Side-chain requirements of a nanobody designed against a Bacteroidota 2OG-Fe(II) oxygenase

The target was a 2OG-Fe(II) oxygenase from Bacteroidota, possibly a single domain of the full protein. Its site was a largely hydrophobic surface of helices, strands and loops, bordered by charged residues. All structures and binding effects described here were predicted by a model, and none was measured experimentally.

Target sequence: MIKGVRNNERVLYKDQAYATFIWERLKNFAPEGKDSRNASGVNELFRFYKYSTGQRFKMHKDGSFERNRFEASQYTFMIYLNEAYTGGETIFASGEVIRPETGTALVFHHPLRHEGSMLTAGVKYVLRTDIMYK

Starting nanobody: QVQLVESGGGLVQAGGSLRLSCAASGYTDDILIMGWFRQAPGKEREGVAAMFGDGRLTLYADSVKGRFTISRDKGKNTVYLQMDSLKPEDTATYYCAALSMIDGREVKPQWGQGTQVTVSS

Co-folded model of the target and the binder:
């Protein structure tokens, strides 16, 4: 793990029921795999992020989750869990800026460089998981 | 400590409706997800509906989609499950669950005691 990239809180939590709920909503919109694989589900190992004032997640790429030699993730799936804060945009290296809105999801290819901008007031919660391919 | 109290269960005829309530009290941390789960005799507990954040994203199991609606009171930690067009296979103990991030270090479900729903033919 790269030290100094983020100073927010991250908690891992496994839940197949919520992964299934997300997959059932997402499956008709999941991107085609980069290697001719098909989207096969949502990773049940969730990353919950909490940003407090002064915290950020610097420009980075997301890693892939490898379940086994036949199945691994290729796309990040994020849900903003709240929006009553200042700062906390998702900013892509392209310059595209996404202002969080509660319940809005982002889907992007893992290597796409992005950051979570510094929170200047309030608390930000995000759920991140992955779209799995096999 | 967070305490979840379900209410609204009962006996109903097939095709009927019930509305379950889940009130959260004693809660001091932010709830990230509120959900309803159910467990029928001899079966594993399964997810029924979930509400993310303040309720702008709601998700349902395929078996209840179009028949059940999860909702909440604005500004309160009370959620509801409106169950319409009930079928005998909906018979189960229904549990409310709240998924909270505790002290920025743990994400943990809190469970209610359950409320029985029985749907007769």
């Amino acid at each position: 793990m790269i030290k100094g990239v983020r100073n927010n809180e991250r908690v891992l939590y496994k839940d197949q029921a919520y992964a299934t709920f997300i997959w059932e909503r997402l499956k008709n919109f999941a991107p085609e795999g980069k290697d001719s694989r098909n989207a096969s589900g949502v990773n049940e190992l969730f990353r919950f992020y909490k940003y407090s004032t002064g915290q950020r997640f610097k420009m980075h790429k997301d890693g892939s989750f490898e379940r086994n030699r036949f199945e691994a993730s290729q796309y990040t799936f994020m849900i903003y869990l709240n929006e009553a804060y200042t700062g906390g945009e998702t900013i892509f290296a392209s310059g595209e800026v996404i202002r969080p809105e509660t319940g809005t999801a982002l889907v992007f290819h893992h290597p796409l460089r992005h950051e979570g901008s510094m929170l200047t007031a309030g608390v930000k919660y995000v759920l991140r998981t992955d779209i799995m391919y096999k | 400590q967070v305490q979840l109290v379900e209410s609204g269960g009962g006996l109903v005829q097939a095709g009927g409706s019930l509305r379950l309530s889940c009130a959260a009290s004693g809660y001091t941390d932010d709830i990230l997800i509120m959900g309803w789960f159910r467990q029928a005799p001899g079966k594993e507990r399964e997810g029924v509906a979930a509400m993310f954040g303040d309720g702008r994203l709601t998700l349902y199991a395929d078996s209840v989609k179009g028949r059940f609606t999860i909702s909440r009171d604005k500004g309160k930690n009370t959620v509801y499950l409106q169950m319409d067009s009930l079928k005998p296979e909906d018979t189960a103990t229904y549990y409310c669950a709240a998924l909270s991030m505790i002290d920025g270090r743990e994400v943990k479900p809190q469970w209610g005691q359950g409320t029985q729903v029985t749907v007769s033919s």

Residues were numbered sequentially along each chain, without an antibody numbering scheme. The nanobody's CDR1 lay against target Tyr18, Phe48, Leu81 and Tyr125. CDR2 reached from the target's helical Phe21 and Ile22 to Thr102, while CDR3 covered the strand residues Val11, Tyr13 and Phe48. Each candidate was made from and compared with the template, meaning the best design so far, which was initially the starting nanobody.

The first candidate combined Leu32Ser in CDR1 with Gly104Asn in CDR3. Leu32 had packed against target Phe48, Leu81 and Tyr125, whereas Gly104 only grazed the surface. The candidate ranked far lower. It could not be placed reliably on the target, plausibly because serine left a hydrophobic patch uncovered, although the two effects were not separated.

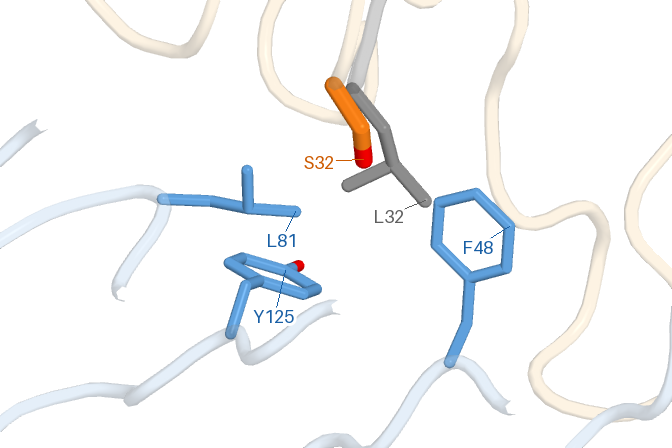
Leu32Ser, with the old side chain in gray, the new one in orange and target Phe48, Leu81 and Tyr125 in blue. Only one of the repeated predictions is pictured each time, with dashes for its possible hydrogen bonds; only those that persist from model to model count as bonds in the text.

Leu59Trp enlarged a CDR2 residue that rested on Phe21, Ile22 and Arg25 of the target helix. This mutation was expected to reduce affinity. Tryptophan kept Phe21 and reached Glu24 but lost the other two partners, suggesting that the ring could not settle where leucine had. New contacts by binder Phe37 and Leu57 did not compensate.

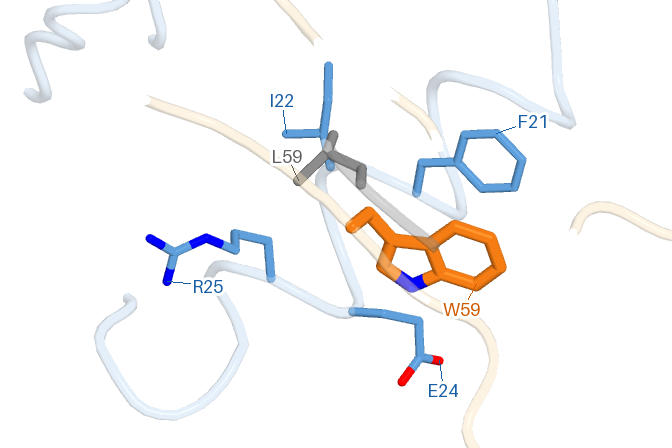
Leu59Trp beside target Phe21, Ile22, Glu24 and Arg25.

Ile33Gln and Leu57Glu replaced a CDR1 contact with target Tyr18 and Phe48 and a CDR2 contact with Ile79 and Gly103. The result was a much poorer predicted binder, with no dependable complex. Either mutation may have incurred the cost of burying a polar group against nonpolar surface.

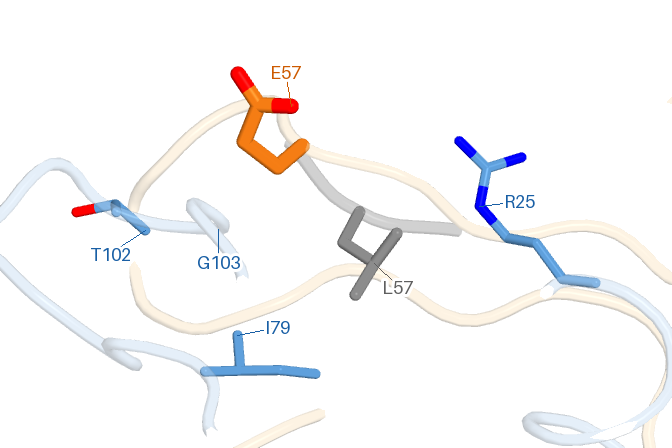
Leu57Glu with target Arg25, Ile79, Thr102 and Gly103.

In CDR3, Met101Ile was paired with Gly104Asp. Methionine had spanned target Val11, Phe48, Lys50 and Tyr125, and glycine had brushed Glu9, Val11 and Lys50. The pair ranked lower. Ile101 retained only Tyr125, while Asp104 formed a salt bridge with Lys50. The packing lost by the shorter, branched isoleucine probably outweighed any benefit of the charge pair.

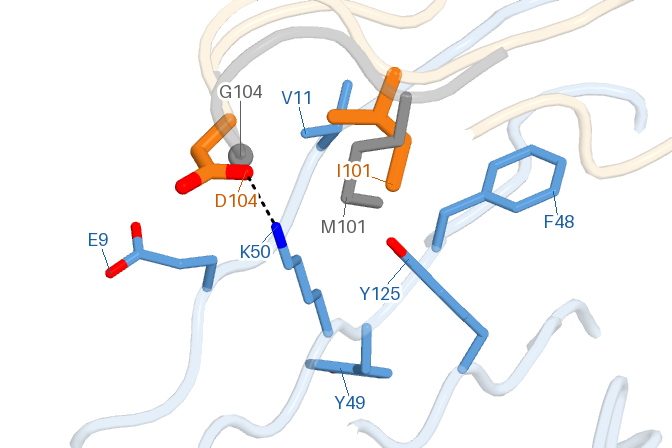
Met101Ile and Gly104Asp near target Val11, Phe48, Lys50 and Tyr125.

Leu32Thr altered the leucine facing target Phe48, Leu81 and Tyr125, and the accompanying Gly53Tyr added a ring where CDR2 scarcely met Leu81 and Thr102. Together they were predicted to be very harmful. No reliable binding mode emerged, which could reflect lost leucine packing, crowding by tyrosine, or both.

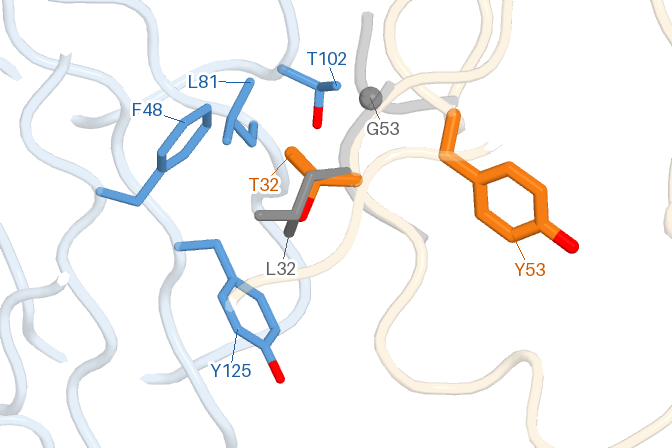
Leu32Thr and Gly53Tyr laid onto the template's pose, with target Phe48, Leu81, Thr102 and Tyr125.

The next candidate carried Gly35Leu and Arg56Lys. Gly35 had lightly touched target Tyr18, while Arg56 formed a salt bridge with Glu83 and leaned on Thr102. Affinity was expected to fall sharply, and the nanobody's placement became uncertain. Since lysine preserved the charge, a lack of room for leucine seemed the likelier cause, though this was not tested alone.

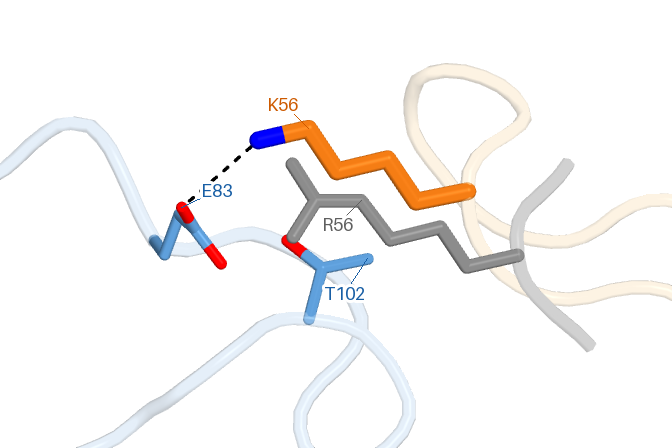
Arg56Lys with target Glu83 and Thr102.

Arg105His changed a CDR3 residue in marginal contact with target Val11. It ranked lower. Histidine remained just as peripheral, near Glu9 and Val11, so the contacts did not explain the result.

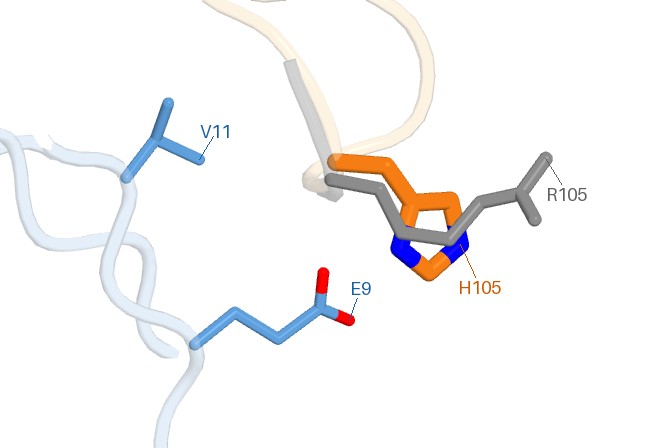
Arg105His near target Glu9 and Val11.

Val107Asn introduced an amide where the CDR3 valine nestled among target Val11, Tyr13 and Phe48. This single mutation gave a far poorer predicted binder, for which no trustworthy complex was obtained. Because the two residues are similar in size, the likely problem was polarity within a hydrophobic cluster.

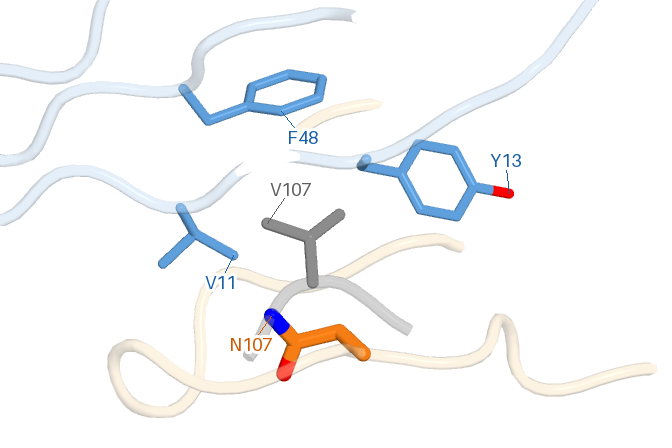
Val107Asn superimposed on the template's pose, with target Val11, Tyr13 and Phe48.

Gly53Met was tried with Leu99Ile. The glycine had skimmed target Leu81 and Thr102, and the CDR3 leucine had engaged Tyr13, Tyr18 and Phe48. The candidate ranked far lower and lacked a well-defined placement. Added bulk at position 53 or branching nearer the backbone at position 99 could each have spoiled the fit.

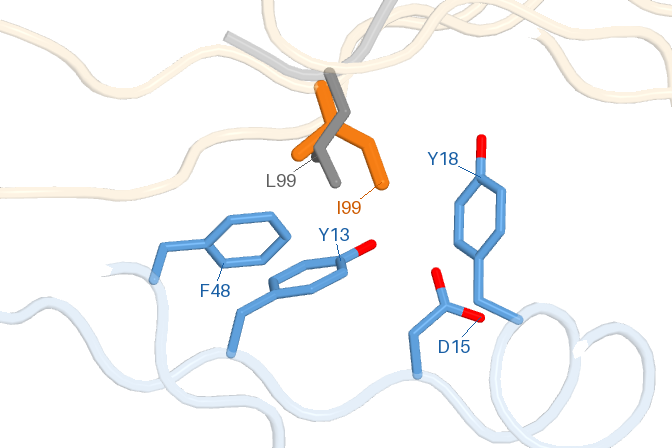
Leu99Ile among target Tyr13, Asp15, Tyr18 and Phe48.

Met101Phe put an aromatic ring in place of the chain lying across target Val11, Phe48, Lys50 and Tyr125. It was predicted to be harmful. All four partners remained, so the contacts offered no explanation, although a rigid ring may have followed the surface less closely than flexible methionine.

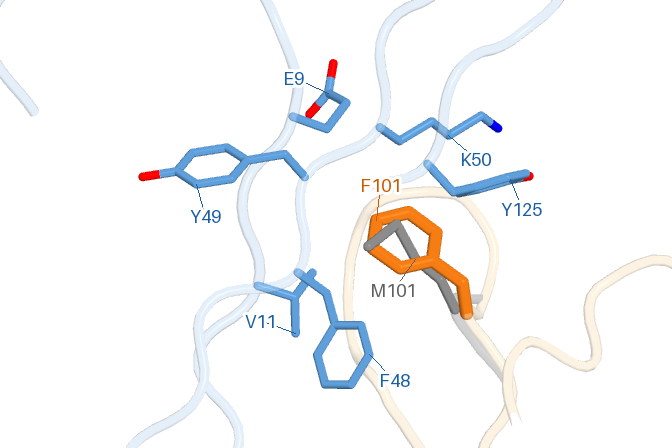
Met101Phe against target Val11, Phe48, Lys50 and Tyr125.

Gly53Leu and Glu106Asp changed two residues with only faint contacts, the former to target Leu81 and Thr102 and the latter to Val11. The combination was expected to reduce affinity. Leu53 packed against Leu81 and Asn82, Asp106 stayed marginal, and binder Ile33 lost target Phe48. Bulk at the edge may have displaced more central packing, but a contribution from Asp106 could not be excluded.

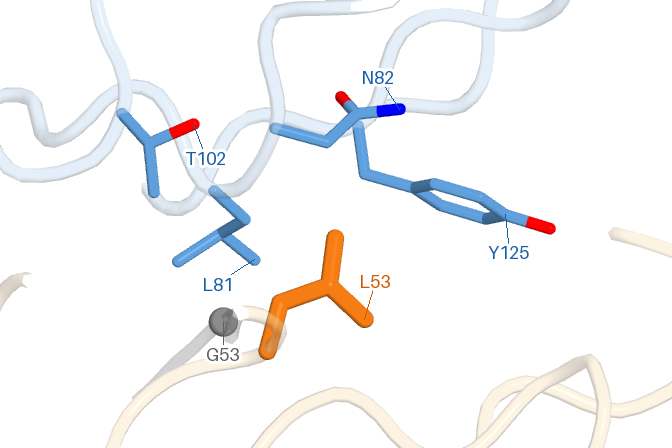
Gly53Leu with target Leu81, Asn82, Thr102 and Tyr125.

Ile33Trp and Met101Leu altered two neighbours of target Phe48, the first also touching Tyr18 and the second Val11, Lys50 and Tyr125. This candidate ranked far below the template, and its binding geometry was unresolved. Tryptophan may have been too large, while leucine may have lacked methionine's reach.

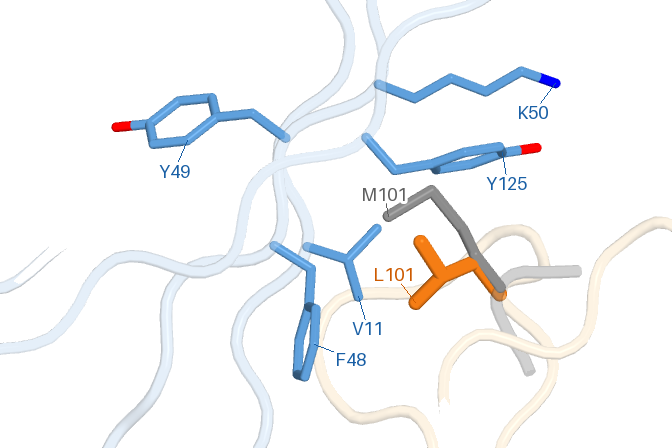
Met101Leu laid onto the template's pose, with target Val11, Phe48, Lys50 and Tyr125.

Asp54Glu lengthened an acidic CDR2 side chain that rested on target Thr102. The mutation was expected to enhance affinity, and this candidate became the template. Glu54 only grazed Leu81, Asn82 and Thr102. The model also lost the hydrogen bond from binder Asp30 to target Tyr125 and the salt bridge from binder Arg56 to target Glu83, leaving the gain unexplained by contacts.

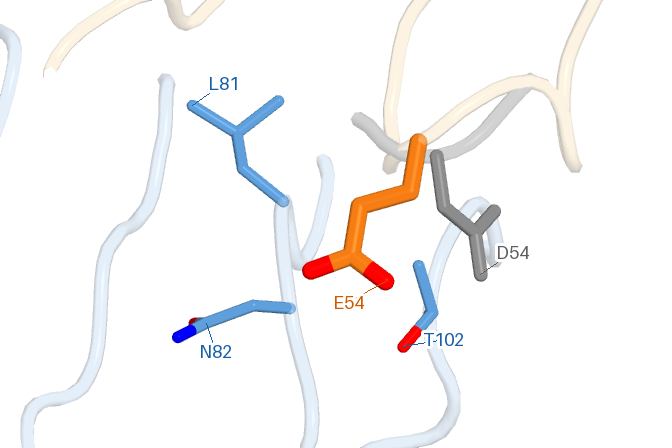
Asp54Glu near target Leu81, Asn82 and Thr102.

On this background, Met101His replaced the methionine contacting target Val11, Phe48, Lys50 and Tyr125. A poorer predicted binder resulted. Histidine lost Phe48 while keeping the others, consistent with a preference for a long, flexible, nonpolar chain here.

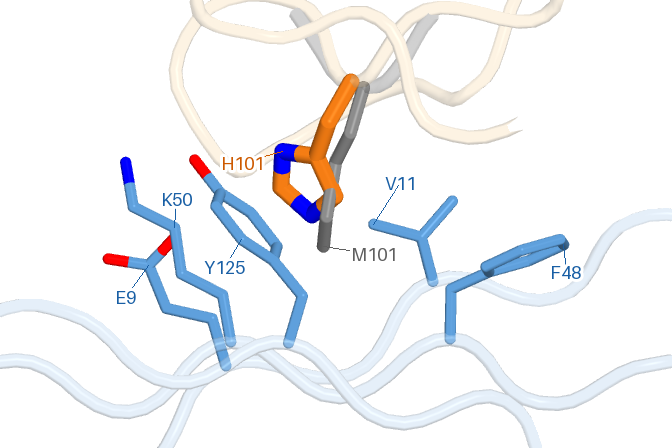
Met101His beside target Val11, Phe48, Lys50 and Tyr125.

Arg56Gly and Thr58Pro were introduced together in CDR2, where arginine still lay on target Thr102 and threonine hardly reached Arg25. The pair was predicted to be helpful, and both joined Glu54 in the template. Gly56 made only glancing contact with Thr102 and Gly103, and Pro58 had no persistent partner. Binder Phe52 gained packing against target Tyr18 and Ile22, while binder Leu99 lost Phe48. Glycine permits unusual backbone angles and proline restricts them, so a reshaped loop may have seated Phe52 better, though neither mutation could be credited alone.

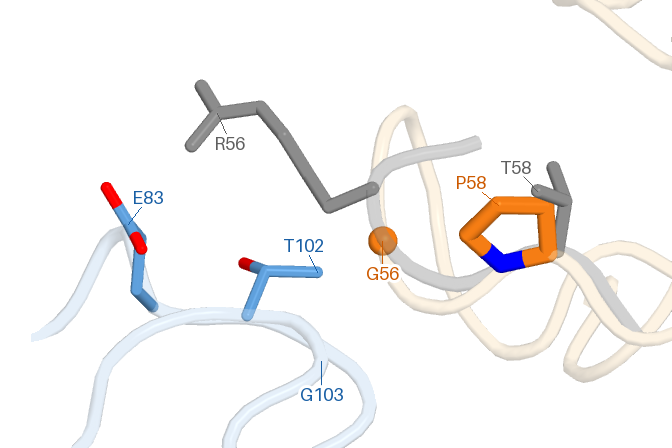
Arg56Gly and Thr58Pro with target Glu83, Thr102 and Gly103.

Leu59Ala and Leu99Gln replaced one leucine on target Phe21, Ile22 and Arg25 and another on Tyr13 and Tyr18. The candidate ranked lower. Ala59 reached only Phe21, whereas Gln99 kept both tyrosines and hydrogen-bonded to Tyr18. Binder Pro109 lost target Tyr13, and the template's salt bridge from Asp62 to target Lys27 disappeared. The new hydrogen bond apparently did not repay these losses.

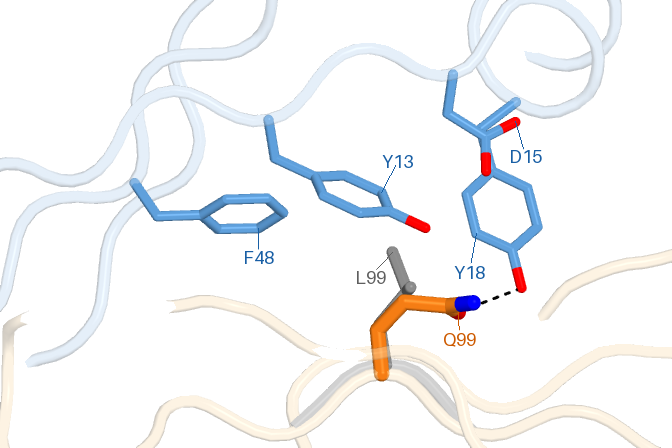
Leu99Gln among target Tyr13, Asp15, Tyr18 and Phe48.

Asp30Leu removed a CDR1 carboxylate that, in the current template, again hydrogen-bonded to target Tyr125. It was predicted to be harmless, ranking about the same, and was not retained. Leu30 packed against Tyr125 instead. Binder Asp29 gained that tyrosine and a salt bridge to target Lys50, and Glu54 formed a backbone hydrogen bond with target Leu81. These gains may have been offset as binder Leu32 lost Tyr125, and Ala50 and Phe52 lost Tyr18.

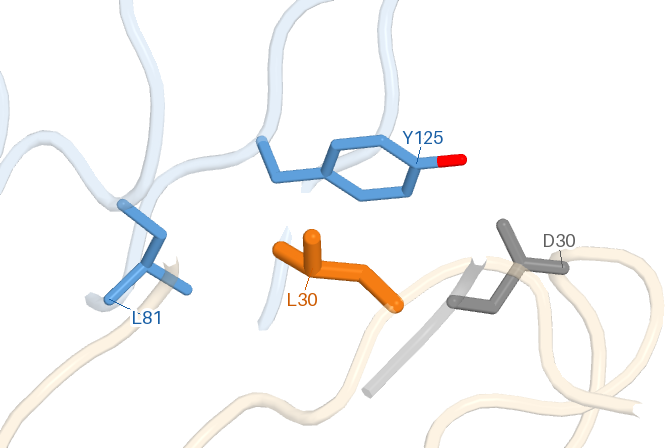
Asp30Leu with target Leu81 and Tyr125.

Leu99Trp enlarged the CDR3 residue lying against target Tyr13 and Tyr18. It was expected to reduce affinity greatly. Tryptophan kept both tyrosines and hydrogen-bonded to Tyr13, but the framework contacts from Phe37 to target Ala17 and from Asp62 to target Lys27 were lost. Binder Lys65 also approached the like-charged target Arg25, suggesting that the large ring had shifted the whole nanobody.

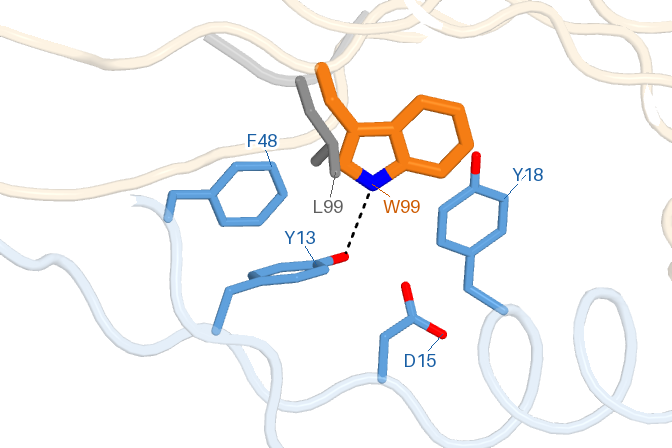
Leu99Trp beside target Tyr13, Asp15, Tyr18 and Phe48.

The best design overall carried Asp54Glu, Arg56Gly and Thr58Pro. It ranked far higher than the starting nanobody, and its interface was predicted with confidence.

Final nanobody: QVQLVESGGGLVQAGGSLRLSCAASGYTDDILIMGWFRQAPGKEREGVAAMFGEGGLPLYADSVKGRFTISRDKGKNTVYLQMDSLKPEDTATYYCAALSMIDGREVKPQWGQGTQVTVSS

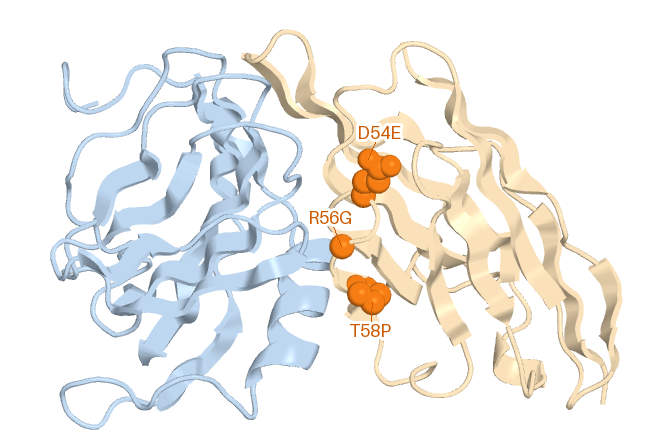
The final complex, with the target in pale blue, the binder in pale orange and side chains differing from the start as orange spheres.

Taken together, the predictions favored closely fitted hydrophobic side chains over the target's aromatic residues. Binder Leu32, Ile33, Met101 and Val107 surrounded target Phe48, Leu99 and Pro109 met Tyr13, and Phe37, Ala50, Phe52 and Leu59 covered the helical surface. Single mutations supported flexible methionine at 101, nonpolar valine at 107, and leucine over tryptophan at 59 and 99. Arginine was also preferred to histidine at 105, for unclear reasons. The case for keeping Leu32, Ile33, Leu57 and the glycines at 35, 53 and 104 rested on paired mutations and was less certain, while position 30 accepted either aspartate or leucine.

The predictions disfavored polar groups within the hydrophobic patch and larger rings in place of its aliphatic side chains, and an added hydrogen bond or salt bridge did not rescue candidates that lost packing. They favored preserving that core and adjusting the periphery of CDR2, with glutamate at 54 and the combination of glycine at 56 and proline at 58.